Client: The target is large ribosomal subunit protein bL9 from a Dehalococcoidia bacterium.

Target sequence: MRVIFLEDVPNVGRAGEIKEVANGYGRNFLIPKKLALLANSPATSRIEAQPKLIAQNQTDEALVELAHQLEEKEVILKARVGAKDRLYGSITSADIAAELQSSAGLAVDKRKIELAEPIHQLGSYEVAIRLAKDIMPRIKVTVTAEERD

Starting minibinder: GGKIELSESNLEVIDFMAKFMEDMIEEMKDIFNLMKRLEEYGEAGKKAAEKVIRKKMEVLMQEMKILFRLIFNFFRFVYEDNLKKKLKKKKR

Predicted complex (target, then binder):
Amino acid sequence: MRVIFLEDVPNVGRAGEIKEVANGYGRNFLIPKKLALLANSPATSRIEAQPKLIAQNQTDEALVELAHQLEEKEVILKARVGAKDRLYGSITSADIAAELQSSAGLAVDKRKIELAEPIHQLGSYEVAIRLAKDIMPRIKVTVTAEERD
Amino acid sequence: GGKIELSESNLEVIDFMAKFMEDMIEEMKDIFNLMKRLEEYGEAGKKAAEKVIRKKMEVLMQEMKILFRLIFNFFRFVYEDNLKKKLKKKKR
């Protein structure tokens, strides 16, 4: 592989020099030790110089879009009811997560949906989703009666 | 004296530096575009976007340090390499 040296490496290369080196030596020593950059791909060299920080940015960019989509979202769940609008069962975080996936294609971990207790009545509920420590979009969950036979 | 000559390898490094700078400029544009979109986001989206902007600026600062180091080292190398050639020429 061709590399551009960032530092003098005795008997190998001088800072600012471009040279061919063995692939294993370049990938396993020069580049990880920040002694050289990969010459034929400036974009790859930027990534390999700061791989952890760049990977974190890509993950955080996905959170921006997910938070934005969730803040606009109303989730409508239909449930069977008995007397006084009480549900025969309950709506759980798992039910909300499943509906987000099926109706909007949004993958949310049910454990991140902050629902103090299962929903037992019809109505509208504001539910926070913890994407990160300080990134908690709120969705509107509306539980309506399922049509009878 | 002699003139400093740029080899094919030297031109390859110059091209690398130019492309590295072009990629950094594209990242600057990405930061600016995200900053313009902050008004479109709600509270959670804005917090997420501000975090991304801050981290992108940190990456950009590190890339600037790498580029400046490369520029200075490259010109020093070219100078030293041409001086070495001049010394070999005097041995005749």

All structures and binding effects here are model predictions, so experiments might show something different.

The first candidate is V59I. In the binder's second helix, Val59 rests against the target's Leu53 and Ile54, with a backbone hydrogen bond to Gln50. What happens?

Consultant: This is predicted to improve binding, and it becomes the working design. Ile59 keeps the same partners, and the binder's Lys51 gains a salt bridge to the target's Asp60. The extra carbon probably fills the hydrophobic patch more snugly.

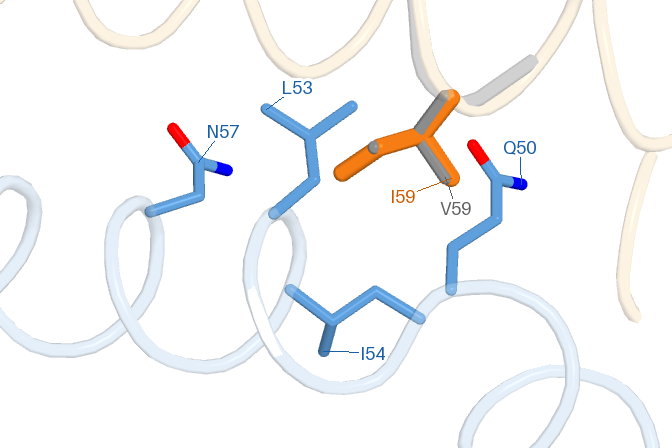
V59I beside the target's Gln50, Leu53 and Ile54, with the old side chain gray, the new one orange and target residues blue. Only one of the repeated predictions is pictured each time, with dashes for its possible hydrogen bonds; the description keeps to bonds found in a majority of the models.

Client: What about F16M, K47N and I59L? Phe16, in the first helix, covers the target's Ile4, Leu37, Ala39, Pro42 and Ser45. Lys47 grazes its Asp134, and Ile59 lies against its Leu53 and Ile54.

Consultant: Together they are expected to reduce affinity sharply. Asn47 hydrogen-bonds to Asp134's backbone, but Met16 loses Leu37 and Ser45, and Leu59 keeps only Leu53. Thinner packing at both hydrophobic patches is the likely cost.

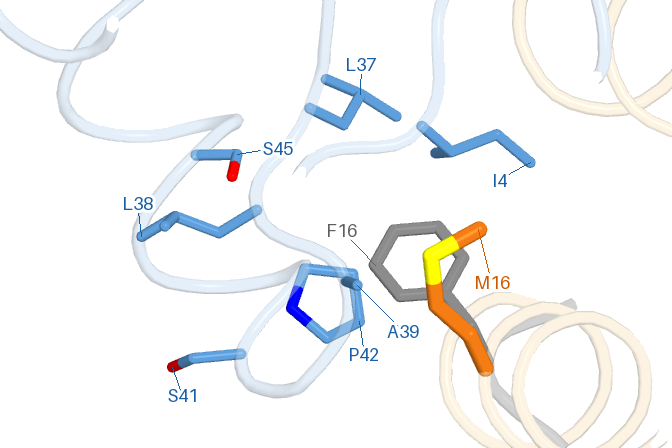
F16M near the target's Ile4, Leu37, Ala39 and Pro42.

Client: Suppose we combine F16W, at that same site, with D23G and E63L. Asp23 and Glu63 flank the target's Arg46, Glu63 forming a salt bridge.

Consultant: The prediction is impaired binding. Trp16 retains the old contacts and adds hydrogen bonds to the backbone of the target's Leu38 and Ala39. However, Gly23 hardly reaches Arg46 and Leu63 cannot pair with its charge. Removing those acids may outweigh anything tryptophan offers.

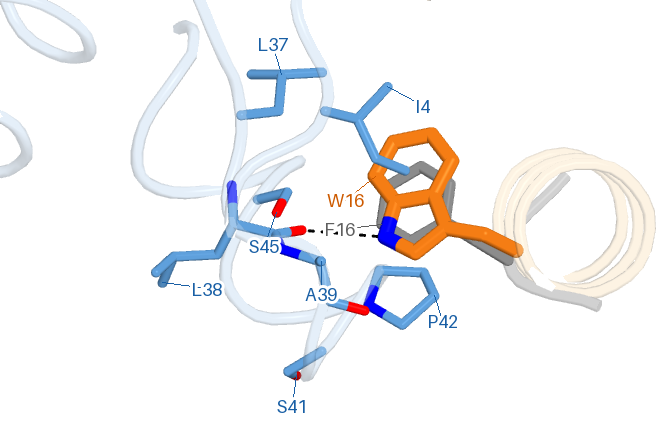
F16W among the target's Leu37, Leu38, Ala39 and Pro42.

Client: How do R37L, A48L and N73I fare? Arg37 pairs with the target's Glu65, Ala48 meets its Val64 and Ile135, and Asn73 touches its Ala15 while hydrogen-bonding to Leu6's backbone.

Consultant: Affinity is expected to fall. Leu48 additionally reaches the target's Asp60 and Leu63, and Ile73 rests on Leu6 and Ala15. But the Glu65 salt bridge goes, as do hydrogen bonds to Leu6 and the target's Glu71. The added hydrophobic contact apparently does not compensate.

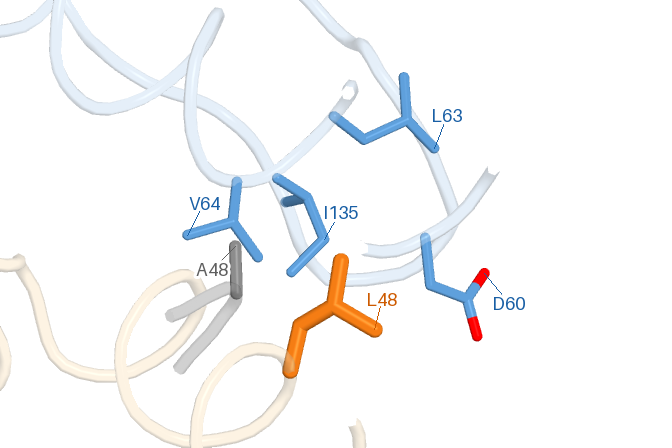
A48L beside the target's Asp60, Leu63, Val64 and Ile135.

Client: And I59W with L70I? Ile59 occupies the target's Leu53 and Ile54 patch, while Leu70, farther along the second helix, touches its Ile4.

Consultant: This pair is predicted to impair binding. Trp59 gives up the patch and the Gln50 bond, merely brushing the target's Ile47, while Ile70 shifts to its Leu37. Tryptophan seems too bulky to sit where isoleucine does.

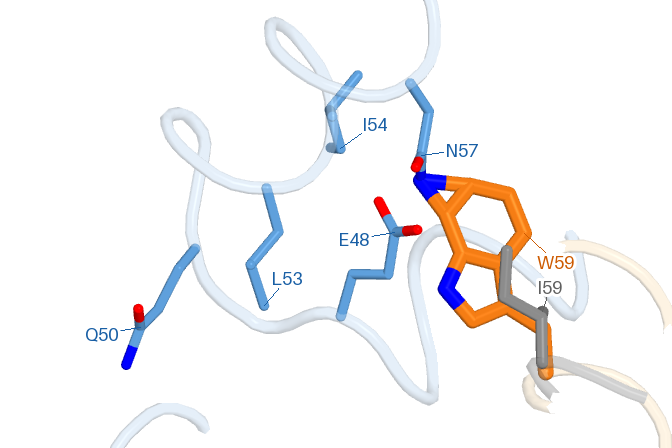
I59W near the target's Gln50, Leu53 and Ile54.

Client: Take F16V, G42H and K56L. Phe16 spans the target's surface around Leu37. Gly42, in the loop between the helices, bonds through its backbone to the target's Glu71, and Lys56 pairs with its Glu61.

Consultant: Reduced affinity is expected. Val16 reaches only Ala39, His42 touches Glu71 and neighboring Glu72 without the hydrogen bond, and Leu56 forfeits the salt bridge. Any of these losses could contribute.

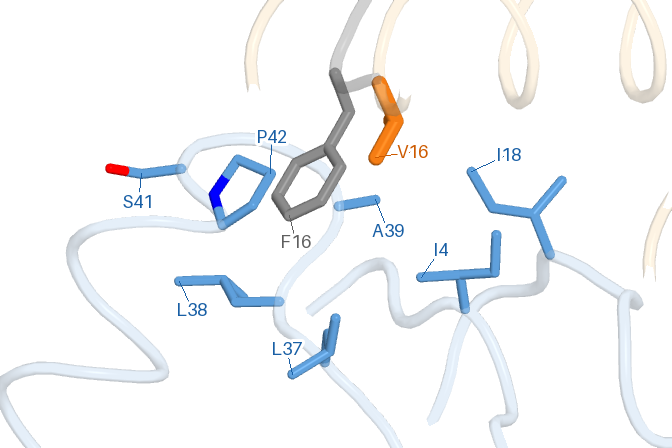
F16V near the target's Ile4, Leu37, Ala39 and Pro42.

Client: What if I59W comes with D23Q and E80Q? Besides Ile59 on the target's Leu53 and Ile54, that involves Asp23 against its Arg46 and Glu80 paired with its Arg14.

Consultant: Predicted binding weakens. Trp59 contacts the target's Ile47 and Leu53, but not Ile54 or Gln50. Gln23 moves to the target's Ala43, and Gln80 scarcely meets Arg14. Poor fit and the neutralized acids plausibly share the blame.

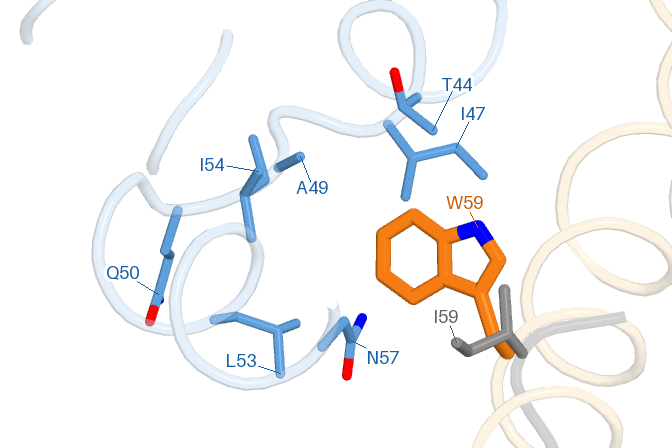
I59W amid the target's Ile47, Gln50, Leu53 and Ile54.

Client: Consider F16A, E63D and F74L. Phe16 lies across the target's Ile4, Leu37, Ala39 and Pro42, Glu63 pairs with its Arg46, and Phe74 skims its Gly16.

Consultant: These are expected to reduce affinity. Asp63 preserves the salt bridge, Leu74 has no lasting contact, and Ala16 retains just Ala39. Losing the ring is the likeliest cause, although it is not isolated here.

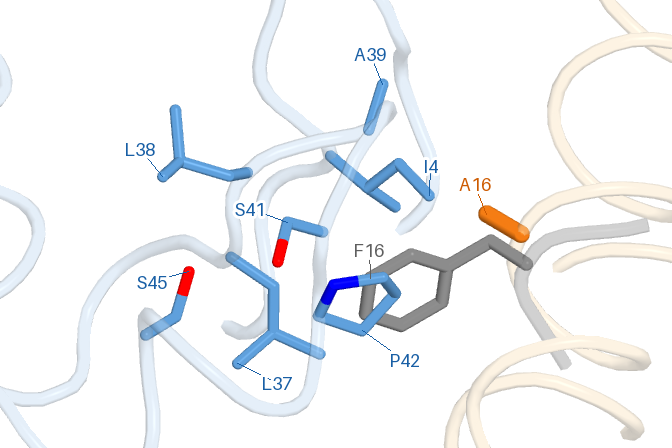
F16A near the target's Ile4, Leu37, Ala39 and Pro42.

Client: What does F20K do alone? Phe20, in the first helix, leans on the target's Arg46.

Consultant: It is predicted to impair binding. Lys20 turns to the target's Ile47 and the backbone of Ser45. The binder's Glu27 gains a salt bridge to Arg46, but Asp23 loses touch with that arginine, and Ile59 loses its bond to the target's Gln50. An aromatic face probably suits Arg46 better than another positive charge.

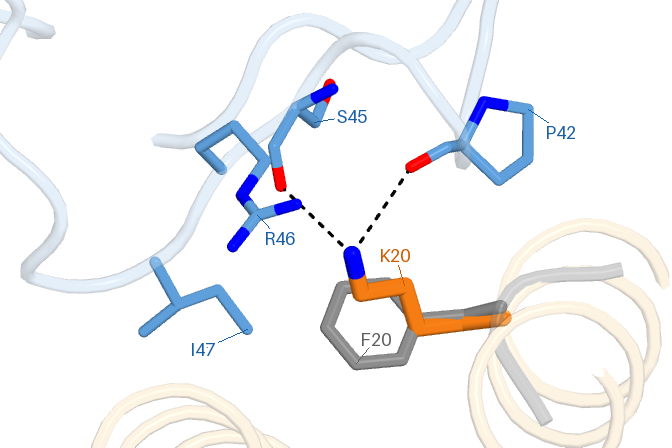
F20K beside the target's Ser45, Arg46 and Ile47.

Client: How about K19E and Q62N? Lys19, in the first helix, touches the target's Pro42, and Gln62, in the second, touches its Gln50.

Consultant: The pair is expected to enhance affinity, so both join the working design. Glu19 stays on Pro42, while Asn62 adds a hydrogen bond to Gln50. The shorter amide may be better placed, and an acid may suit the vicinity of the target's Arg46, but their contributions cannot be separated.

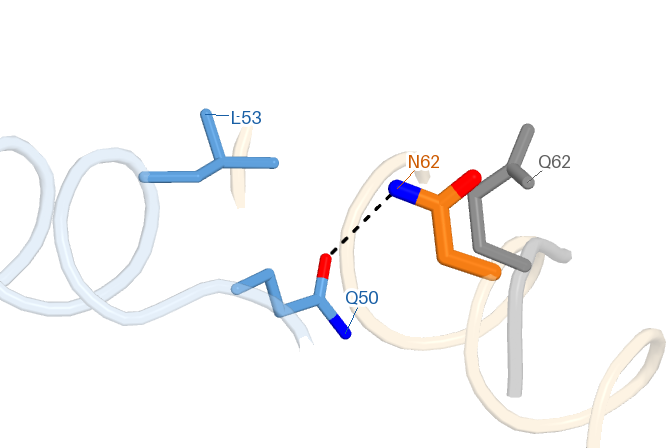
Q62N beside the target's Gln50 and Leu53.

Client: Now E19W, E43H and L70W. Glu19 meets the target's Pro42, Glu43 has a backbone bond to its Glu71, and Leu70 sits at the fringe of its Ile4 and Leu37.

Consultant: A large loss of affinity is predicted. Trp19 still meets Pro42 and Trp70 presses against Ile4, Leu6 and Leu37, but His43 loses the Glu71 bond. The binder's Arg69 also loses its bond to the backbone of the target's Leu6, suggesting that the added bulk displaces neighbors.

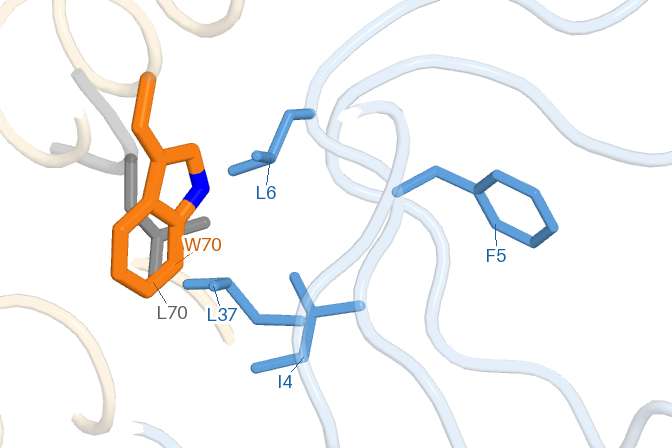
L70W against the target's Ile4, Leu6 and Leu37.

Client: What of L34K with K55Q? Leu34, in the first helix, has no stable partner. Lys55, in the second, lies along the target's Leu53 and Asn57 and pairs with its Asp60.

Consultant: Predicted binding is essentially unchanged, so neither is kept from this candidate. Lys34 forms a salt bridge with the target's Glu61, and Gln55 hydrogen-bonds to Asn57 and Asp60. Those gains may be offset by the lost Asp60 salt bridge and by the binder's Asp30 lying close to Glu61.

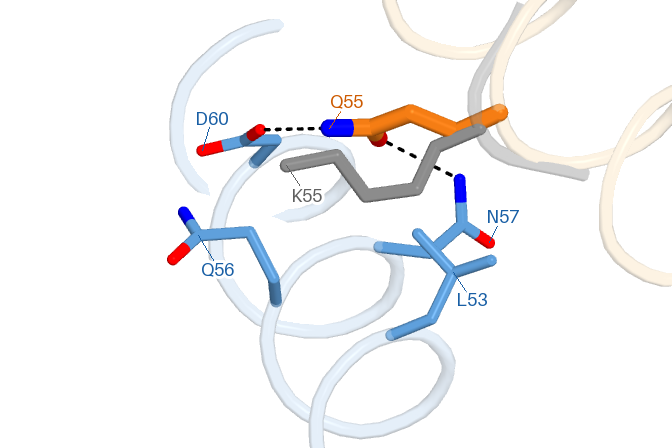
K55Q beside the target's Leu53, Asn57 and Asp60.

Client: And N62Y, F74Q and F77P? Asn62 bonds to the target's Gln50, Phe74 grazes its Gly16, and Phe77 covers its Arg14, Gly16 and Glu17.

Consultant: They are expected to reduce affinity. Tyr62 touches the target's Ala49 and Gln50 without the hydrogen bond, Gln74 remains peripheral, and Pro77 abandons the ring's contacts. Proline may also distort the second helix.

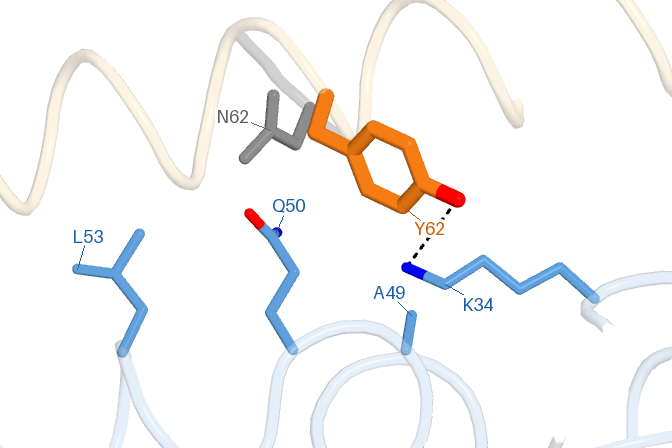
N62Y near the target's Ala49, Gln50 and Leu53.

Client: What about E27D? Glu27, in the first helix, only just reaches the target's Arg46.

Consultant: No real shift in affinity is expected, and Glu27 stays. Asp27 forms a salt bridge with Arg46, perhaps adding little because the binder's Asp23 and Glu63 already attend that arginine.

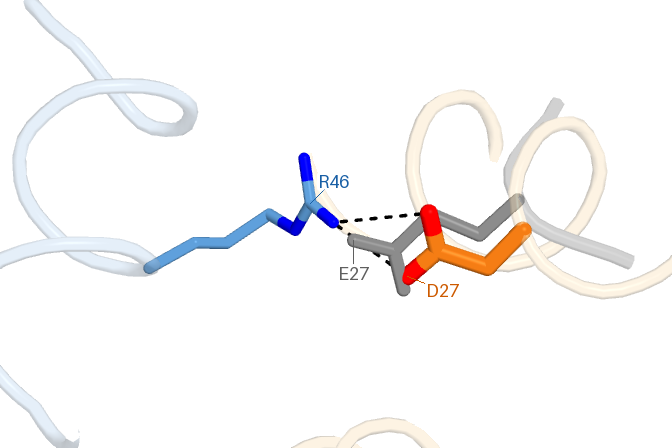
E27D beside the target's Arg46.

Client: How does Y41M do? Tyr41, in the loop, rests on the target's Val64 and His68.

Consultant: Binding is predicted to stay about level, so tyrosine remains. Met41 makes only glancing contact with those residues, while the binder's Lys56 settles against the target's Glu61. The ring's packing seems not to be decisive.

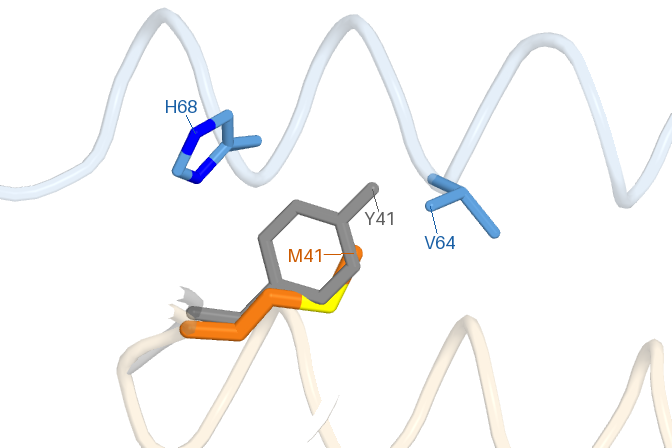
Y41M near the target's Val64 and His68.

Client: And K51R? Lys51, in the second helix, forms a salt bridge with the target's Asp60.

Consultant: Expected affinity holds steady, and the working design keeps lysine. Arg51 makes the same salt bridge, so either positive side chain appears to serve.

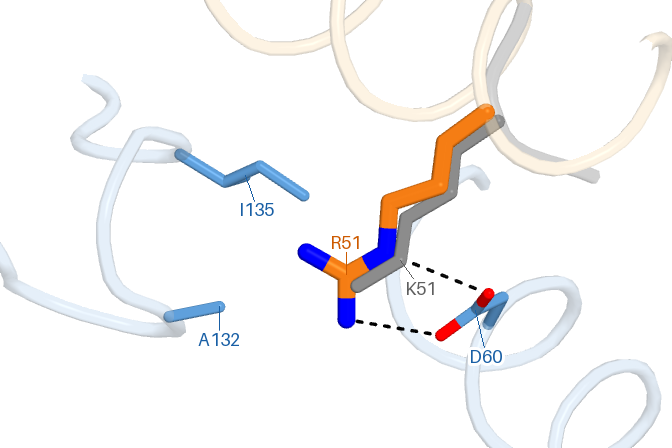
K51R near the target's Asp60 and Ile135.

Client: What about G45T, K55Q and N73A, all in the second helix? Gly45 bonds through its backbone to the target's Glu71. Lys55 touches its Leu53 and Asn57 and pairs with Asp60. Asn73 meets its Ala15 and bonds to Leu6's backbone.

Consultant: This combination is predicted to improve binding and is carried forward. Thr45 hydrogen-bonds to Glu71 and adds contact with the target's Ala67. Gln55 bonds to Asn57 and Asp60, and the binder's Val52 and Lys56 also bond to Asn57. Ala73 keeps Ala15 but drops the Leu6 bond, and the binder's Glu43 and Ala44 release Glu71. Since K55Q brings no net gain alongside L34K, Thr45's packing or alanine's preference for helices may matter, but no change is isolated.

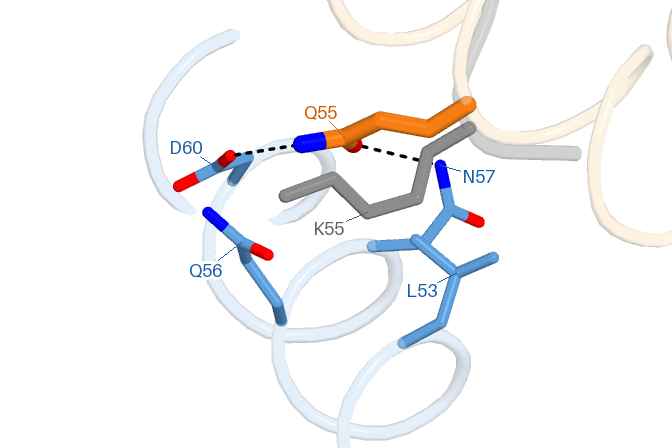
K55Q with the target's Leu53, Asn57 and Asp60.

Client: Which design is best overall?

Consultant: That one, carrying K19E, G45T, K55Q, V59I, Q62N and N73A. It is predicted to bind far better than the starting design, and its modelled interface is confident.

Final sequence: GGKIELSESNLEVIDFMAEFMEDMIEEMKDIFNLMKRLEEYGEATKKAAEKVIRQKMEILMNEMKILFRLIFAFFRFVYEDNLKKKLKKKKR

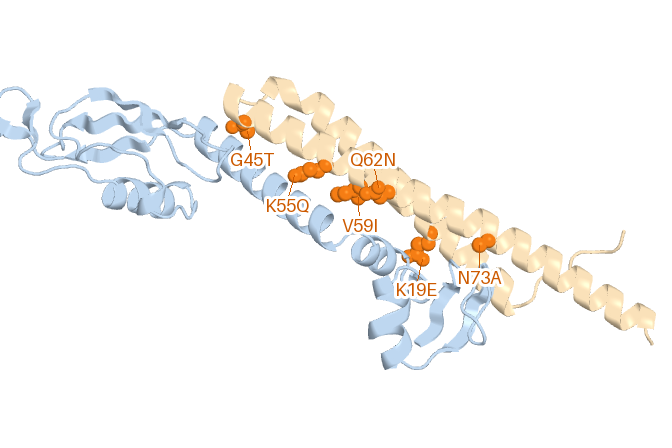
The final complex, with the target pale blue, the binder pale orange and side chains differing from the start as orange spheres.

Client: So what does this target want from a binder?

Consultant: The predictions favor well-fitted hydrophobic side chains supported by polar partners. On the binder, that means Phe16 over the target's Ile4, Leu37, Ala39 and Pro42, and Ile59 against its Leu53 and Ile54. The binder's Phe20 belongs beside the target's Arg46, and Phe77 over its Arg14, Gly16 and Glu17.

Around these, the favored binder offers acids at 23 and 63 to the target's Arg46 and at 80 to its Arg14, and positive side chains at 37, 51 and 56 to its Glu65, Asp60 and Glu61. The binder's Thr45, Gln55 and Asn62 hydrogen-bond to the target's Glu71, Asn57 and Gln50, respectively. Binder positions 27, 41 and 51 tolerate similar replacements.

The predictions argue against lysine at binder position 20 and, less directly because the changes come in groups, against shrinking Phe16, tryptophan at 59 or 70, proline at 77, and stripping the acids that face the target's arginines.